# Mutating a minibinder against a DUF7587 domain-containing protein

The target is a DUF7587 domain-containing protein from a Chloroflexaceae bacterium.

Target sequence: MAEQQNLVYRVMRADEHPQALVVGIRAKNPLRRVHPQRHVTHGNIEQDNWISTTRNLLWALSMQPLEGQPIYTINLDAVQSQVIDLTILTNTRGWNPRSRNLALRASEVLIDTHIPPEAIISIIPYQE

Starting binder sequence: QKEKKVVEKSVEIPANGNPTKEQLKALRKMAKAYKKVIDSLDPEEIIEAEEEAEKGEPPPAYASIVPNPNNNNKLIVRMRVLEEEKKKQ

Folding the sequences together gives this model.
């Protein structure tokens, strides 16, 4: 019986790598609790409690040049905080169409507050 | 009459340690092809693709990572995309 690993990927920001290998990945503002839909549309310009990841490595690789930083592979089974998988259609039911489309294109999975360092199982470097 | 062609590619990478320079280059080529298909879909097509994927139909662009069944130290990154063929040229 082959077990499927519960993996997501994150293109790191320059201010996160390499310290996240020691302390984990923290949301920019863990105390500002917002609806997942708001994070999807405004997370780039606002700080909140959600950490964005993707189910899709090829999506992460396509976005990697924008940051110029490594991609971390994260095992969700080691994450203790809330996880909302936006690739599951019922989790975006009732969202406005633009927000839903953004989440689906990015195969987005949101993690509340913190990803512990033991959840980080590998790195895909940015070559250049 | 429009026909679609399945294009599949895979790259094997280490499960532990970093991919080689050649493996990274192949992965980035795959990512470019994947994103080109995703970017061509309008919002309704994205939702329809997810609905059909739930029924077992292949989406227009698919990516996965699975362990190599014959080598536990390797992972296989797969891409499967549906490209339209131009029959009128």
């Amino acid at each position: 019986m082959a077990e499927q690993q519960n993996l997501v990927y994150r293109v790191m920001r320059a201010d996160e790598h390499p310290q996240a290998l020691v302390v984990g990945i923290r949301a920019k503002n863990p105390l500002r609790r917002v609806h997942p839909q708001r994070h999807v549309t405004h997370g780039n310009i606002e700080q909140d409690n959600w950490i964005s990841t993707t189910r899709n490595l090829l999506w992460a690789l396509s976005m990697q040049p924008l940051e110029g930083q490594p991609i971390y592979t994260i095992n969700l089974d080691a994450v203790q905080s809330q996880v909302i998988d936006l690739t599951i259609l019922t989790n975006t039911r009732g969202w406005n169409p633009r927000s839903r489309n953004l989440a689906l294109r990015a195969s987005e999975v949101l993690i509340d507050t913190h990803i512990p360092p033991e959840a980080i199982i590998s790195i895909i470097p940015y070559q250049e | 009459q429009k026909e679609k062609k399945v294009v599949e590619k895979s790259v094997e990478i280490p499960a532990n340690g970093n991919p080689t320079k050649e493996q990274l280059k192949a992965l980035r080529k795959m990512a470019k092809a994947y994103k080109k298909v995703i970017d061509s879909l309008d919002p309704e097509e994205i939702i329809e693709a997810e609905e059909e994927a739930e029924k077992g139909e292949p989406p227009p662009a698919y990516a996965s990572i699975v362990p190599n069944p014959n080598n536990n130290n390797k992972l296989i990154v797969r891409m499967r995309v549906l490209e339209e063929e131009k029959k009128k040229q």

All structures and binding effects here are predicted rather than measured, and they may be mistaken.

1. The first design carries D42L, which is predicted to be neutral for binding to the target. The binder's Asp42 sits in a loop and only grazes target Arg105, and leucine makes no lasting contact there. A hydrophobic side chain probably gains little without a surface to bury itself against. The starting binder remains the best design so far.

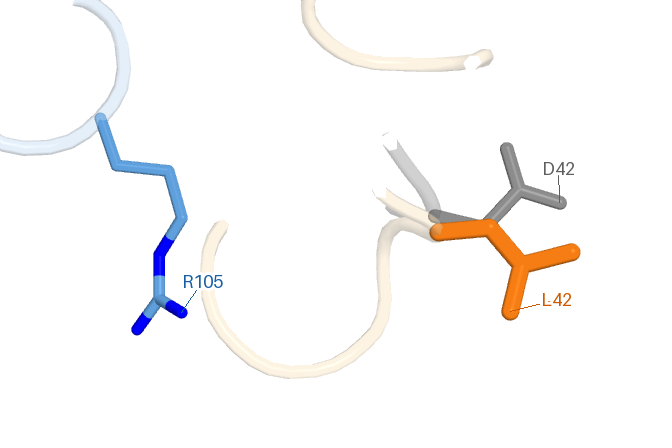
D42L near target Arg105, with the old side chain in gray, the new one in orange and the target residue in blue. These views use one predicted model apiece and draw its polar contacts as dashes; only those that persist from model to model count as bonds in the text.

2. According to the structural model, N18I and I38F together decrease binding. Binder loop residue 18 moves from target Pro125 to Ser122. In helix 1, Phe38 reaches target Trp59 and still touches Arg105, but lacks the backbone hydrogen bond that Ile38 makes to that arginine. The binder also shifts, separating its Glu50 from target Leu104 and its Glu54 from target Leu89. The larger ring may force this movement, though either mutation could be responsible. Neither is kept.

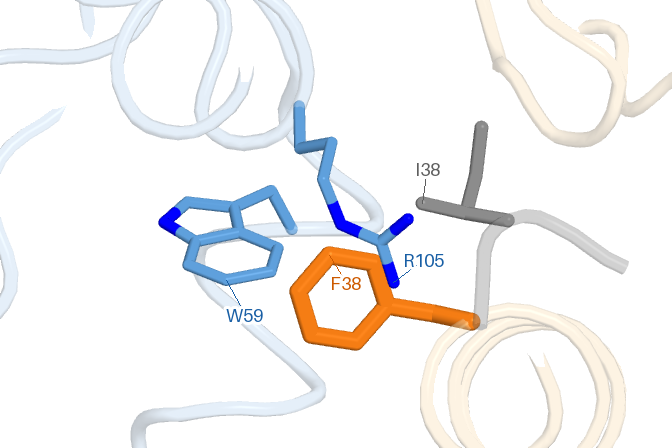
I38F with target Trp59 and Arg105.

3. L41W, in a binder loop, is predicted to disfavor binding. Leu41 hydrogen-bonds through its backbone to target Arg105, whereas tryptophan only brushes that residue. New contacts form along target Ile123 to Pro125, but binder Pro43 leaves target Asn101 and binder Glu50 leaves target Leu89. The bulky indole may unsettle the loop and the adjoining helix 2, so Leu41 stays.

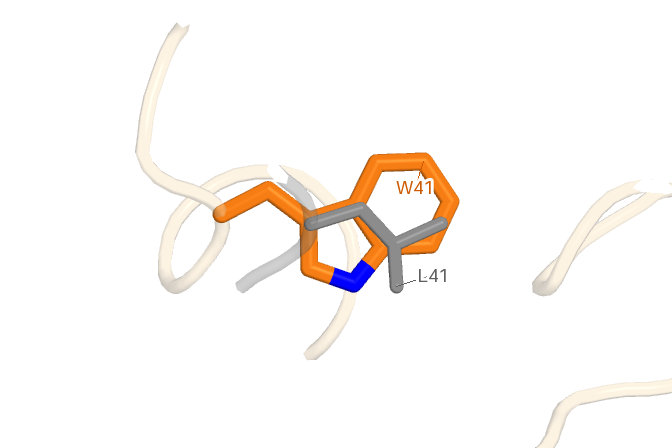
L41W, with no target residue close enough to be drawn.

4. With Y34F, computed binding is about the same as for the best design so far. Tyr34, in binder helix 1, rests against target Asn56, Leu58 and Trp59 and hydrogen-bonds to Asn56. Phenylalanine lacks the hydroxyl and gives up that bond while keeping the same neighbors, which suggests that the ring does most of the work. With no gain from the change, Tyr34 is retained.

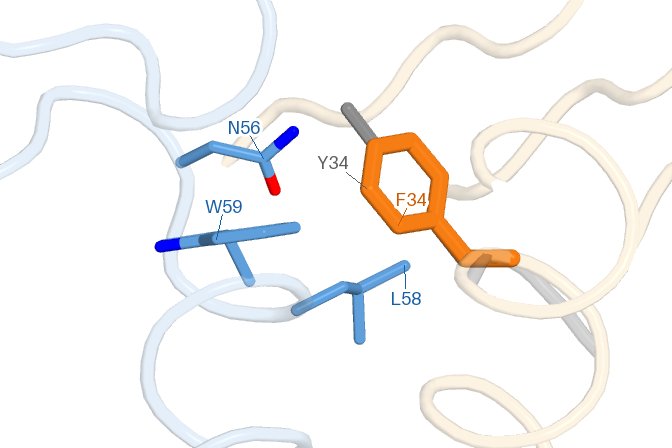
Y34F with target Asn56, Leu58 and Trp59.

5. For binding to the target, the pair E50L and R78V is expected to be neutral. In binder helix 2, Leu50 lies against target Leu89 and Leu104, just as glutamate does. In strand 3, Val78 gives up arginine's faint contact with target Leu58. Leucine looks a better match for a nonpolar patch, but the methylene groups of glutamate may already provide similar packing. Neither mutation is carried forward.

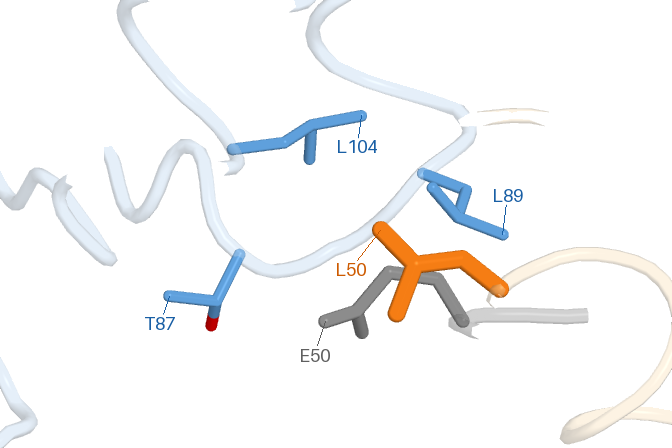
E50L with target Thr87, Leu89 and Leu104.

6. In the structural model, I38L leaves binding essentially unaffected. Leucine at this helix 1 position preserves both the packing against target Arg105 and the backbone hydrogen bond to it, and also reaches target Trp59. The two isomers seem interchangeable here, and an added contact need not mean a better design. The binder keeps Ile38.

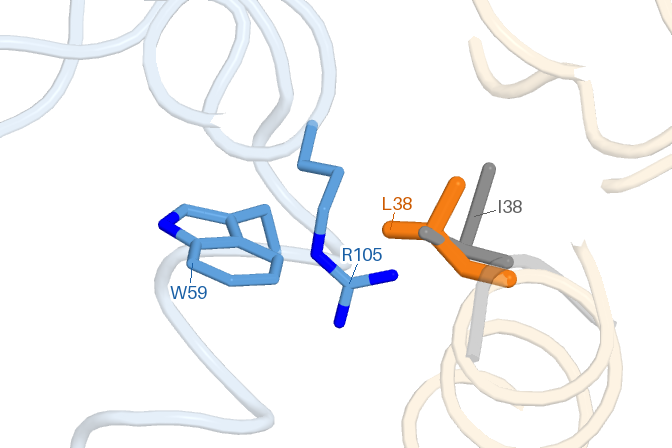
I38L with target Trp59 and Arg105.

7. I38D and L41M together have a neutral influence on predicted binding. Binder Asp38 forms a salt bridge with target Arg105, Met41 only skims it, and both positions lose their backbone hydrogen bonds to it. The binder settles differently, gaining contacts with target Leu61, Ser122 and Ile124, while its Tyr34 leaves target Asn56 and Leu58 and its Ile46 leaves target Leu104. Gains and losses plausibly cancel, and the starting binder stays in place.

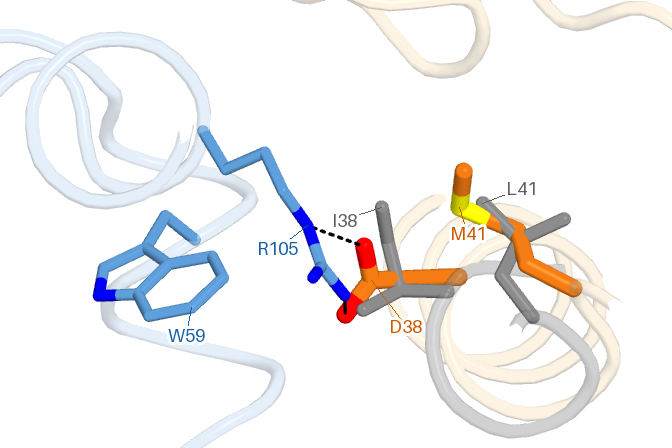
I38D and L41M with target Trp59 and Arg105, the old binder laid onto the new pose.

8. With A31I, predicted binding deteriorates sharply relative to the best design so far. Ala31, in binder helix 1, tucks its methyl group against target Leu58, Leu61 and Ser62. With isoleucine, the binder cannot be placed reliably on the target, so there are no new contacts to interpret. The likely cause is a space too tight for a larger, branched side chain. Ala31 stays.

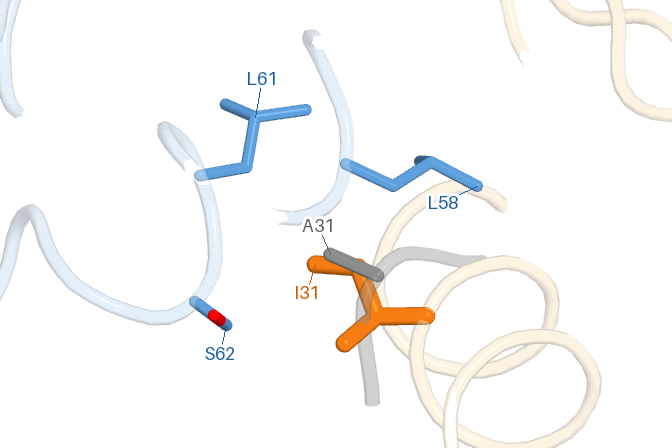
A31I with target Leu58, Leu61 and Ser62.

9. For binding to the target, A63M is predicted to be highly beneficial. Ala63, on binder strand 2, reaches only target Leu58, while methionine extends across Asn56, Leu57 and Leu58. Its long, flexible, nonpolar side chain appears to fill space that alanine leaves empty. Elsewhere, binder Leu24 gains contact with target Pro125, and binder Arg28 loses its hydrogen bond to target Gln64. This becomes the best design so far, and A63M is carried forward.

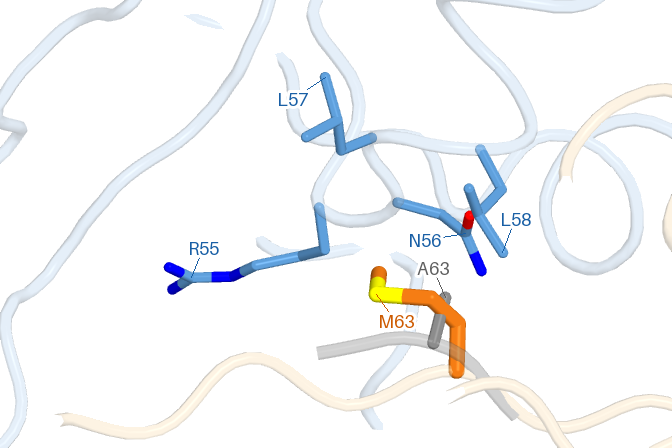
A63M with target Arg55, Asn56, Leu57 and Leu58.

10. According to the structural model, Y34V greatly decreases binding. Binder Tyr34 spans target Asn56, Leu58 and Trp59, and with valine no trustworthy arrangement of the complex emerges. Because phenylalanine is tolerated here in design 4, the missing ring is a likelier cause than the missing hydrogen bond: valine is probably too short to cover this surface. The mutation is discarded.

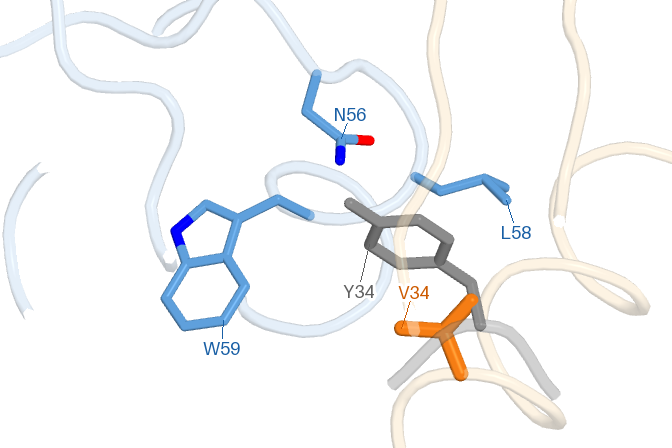
Y34V with target Asn56, Leu58 and Trp59.

11. A31H, in binder helix 1, strongly disfavors modelled binding. An imidazole ring replaces the methyl group that fits against target Leu58, Leu61 and Ser62, and the binder's position becomes uncertain. Histidine and isoleucine differ in shape and polarity yet fare alike, which points to size as their shared problem. Ala31 is kept.

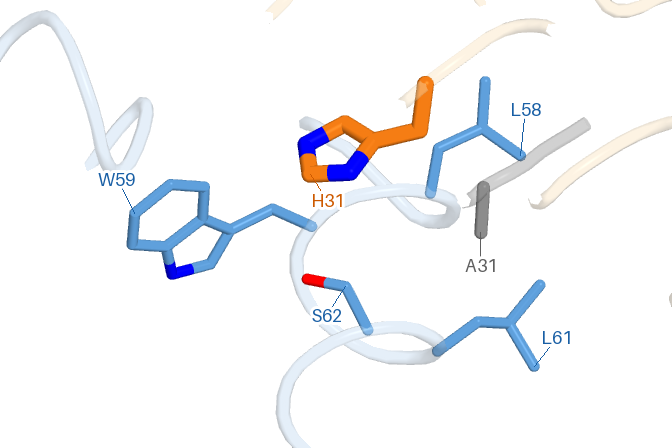
A31H with target Leu58, Trp59, Leu61 and Ser62.

12. With N18L and I38E, predicted binding falls far below that of the best design so far. Binder Leu18 sits more firmly on target Ile123 and Pro125 than asparagine does. Binder Glu38 keeps the backbone hydrogen bond to target Arg105 but loses isoleucine's packing, without forming the salt bridge that aspartate makes in design 7. That uncompensated loss may matter, but so may position 18, where a larger hydrophobic residue also accompanies the decline in design 2. Both mutations are dropped.

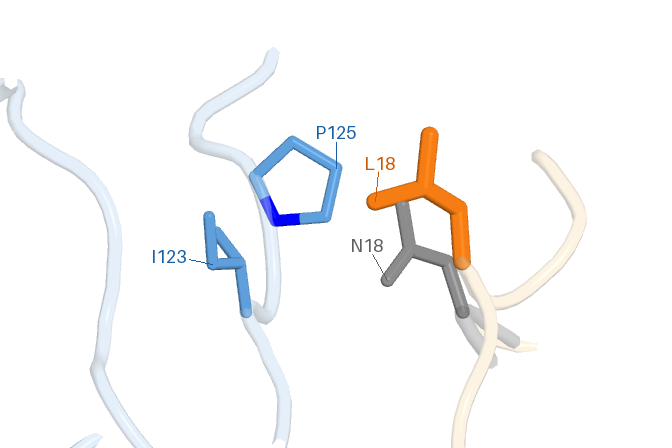
N18L with target Ile123 and Pro125.

13. For binding to the target, D39E is computed to be detrimental. At this position in binder helix 1, aspartate and glutamate both make only glancing contact with target Arg105. The charge is the same and the side chain is just one methylene longer, and the contacts do not explain the decline. Asp39 stays.

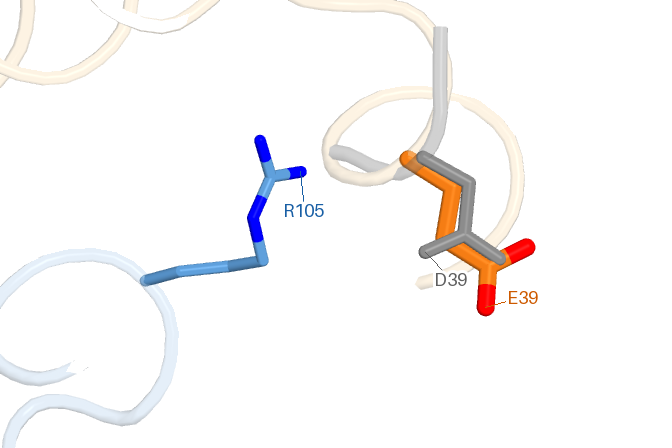
D39E with target Arg105.

14. The structural model indicates that K21R with L41P greatly decreases binding. Neither lysine nor arginine at binder position 21, in helix 1, engages the target consistently. Pro41 loses the loop's backbone hydrogen bond to target Arg105, while binder Ile46 comes away from target Leu104 and Arg105, and binder Glu50 from target Leu89. Proline restricts the backbone and could misalign helix 2, making it the likelier cause, although it is not tested alone. Neither mutation is kept.

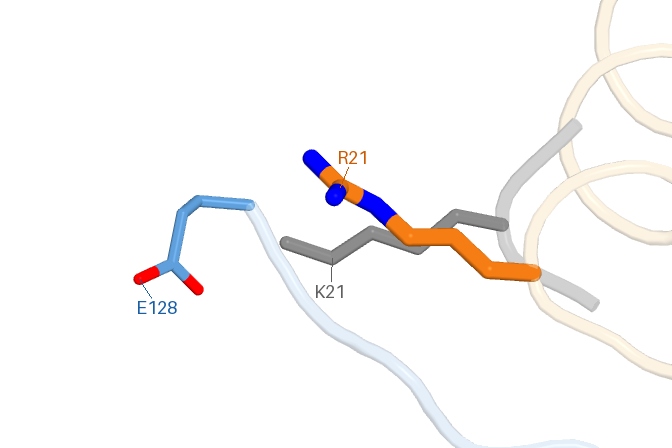
K21R with target Glu128.

15. Y34I and I46E, in binder helices 1 and 2, are predicted to disfavor binding strongly. Ile34 retains target Leu58 but loses Asn56 and Trp59. Ile46 lies against target Asn101, Leu104 and Arg105, whereas glutamate holds none of them, despite the arginine's opposite charge. Other contacts slip too, including that between binder Met63 and target Leu57. Both mutations appear to remove useful nonpolar packing, and their shares cannot be separated. The A63M design remains the best so far.

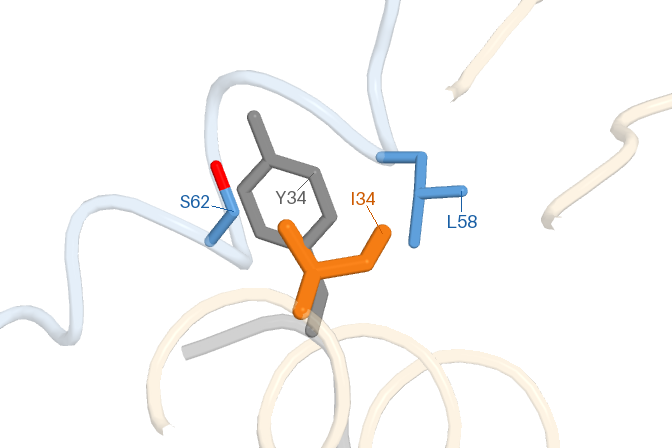
Y34I with target Leu58 and Ser62, the old binder laid onto the new pose.

16. With N18A and E50F, predicted binding improves relative to the best design so far. Binder Ala18, like asparagine, only brushes target Ile123 and Pro125. In helix 2, Phe50 rests on target Leu104, where glutamate touches both Leu89 and Leu104, and binder Arg28 regains its hydrogen bond to target Gln64. An aromatic ring may suit this nonpolar patch better than a carboxylate does, and it offers a broader face than the leucine of design 5. Still, neither mutation is tested alone, so the credit belongs to the pair. Both join A63M in the new best design so far.

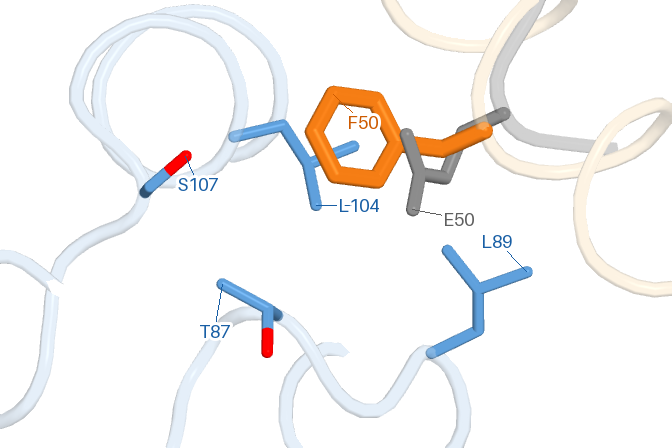
E50F with target Thr87, Leu89, Leu104 and Ser107.

17. For binding to the target, P43E with I65L is predicted to be neutral. Glu43, in binder helix 2, keeps proline's contact with target Asn101 and adds packing and a salt bridge with Arg98. Binder Glu51 also pairs with target Arg100. On strand 2, however, Leu65 keeps target Tyr9 but loses Leu57, and binder Ile46 leaves target Leu104. The lost packing may offset the salt bridges, which often yield little when exposed to water. Neither mutation is adopted.

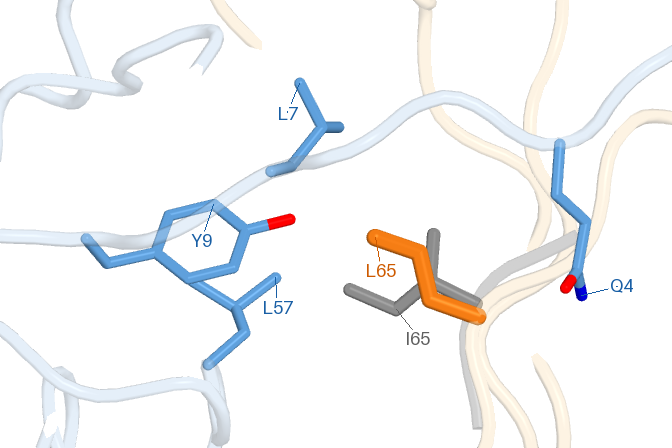
I65L with target Gln4, Leu7, Tyr9 and Leu57.

The best design overall is design 16, which carries N18A, E50F and A63M. It is predicted to bind far better than the starting binder, and its interface is modelled with confidence.

Final binder sequence: QKEKKVVEKSVEIPANGAPTKEQLKALRKMAKAYKKVIDSLDPEEIIEAFEEAEKGEPPPAYMSIVPNPNNNNKLIVRMRVLEEEKKKQ

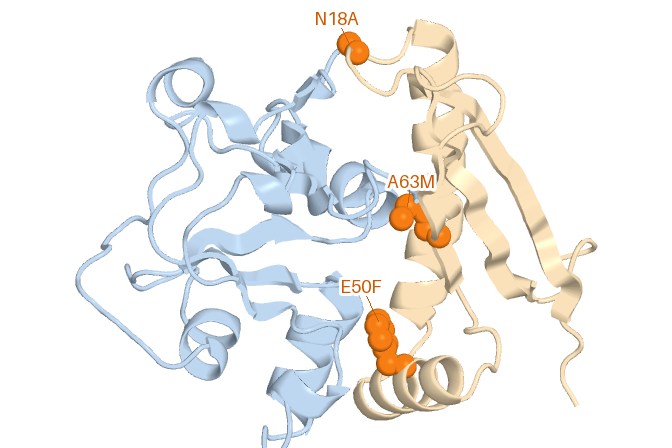
The final complex, with the target in pale blue, the binder in pale orange and the side chains from N18A, E50F and A63M as orange spheres.

The predictions favor a binder that fits closely over the target's stretch from Asn56 to Ser62, with side chains sized to each site. Binder position 31 calls for something as small as alanine, and position 34 for an aromatic ring, with the hydroxyl apparently optional. Position 63 benefits from the long nonpolar reach of methionine, the only mutation that improves predicted binding by itself. Around these, binder Leu27, Met30, Lys35, Ile65 and Met79 add packing and Arg28 adds hydrogen bonds, though none of them is probed individually.

At the neighboring patch around target Leu104 and Arg105, the predictions favor isoleucine or leucine at binder position 38, a retained Leu41 and Ile46, and Phe50 in combination with Ala18. Aspartate at position 38 is tolerated alongside Met41, in a model where it pairs with target Arg105.

The predictions argue against enlarging binder Ala31, replacing the ring at position 34 with a short branched side chain, lengthening Asp39 to glutamate, or putting tryptophan at position 41. Proline at 41, glutamate at 46, phenylalanine or glutamate at 38, and isoleucine or leucine at 18 are also suspect, though each appears only in a pair. The designs that gain salt bridges while giving up packing merely break even, so the predictions favor preserving the existing nonpolar fit and filling the space beside it.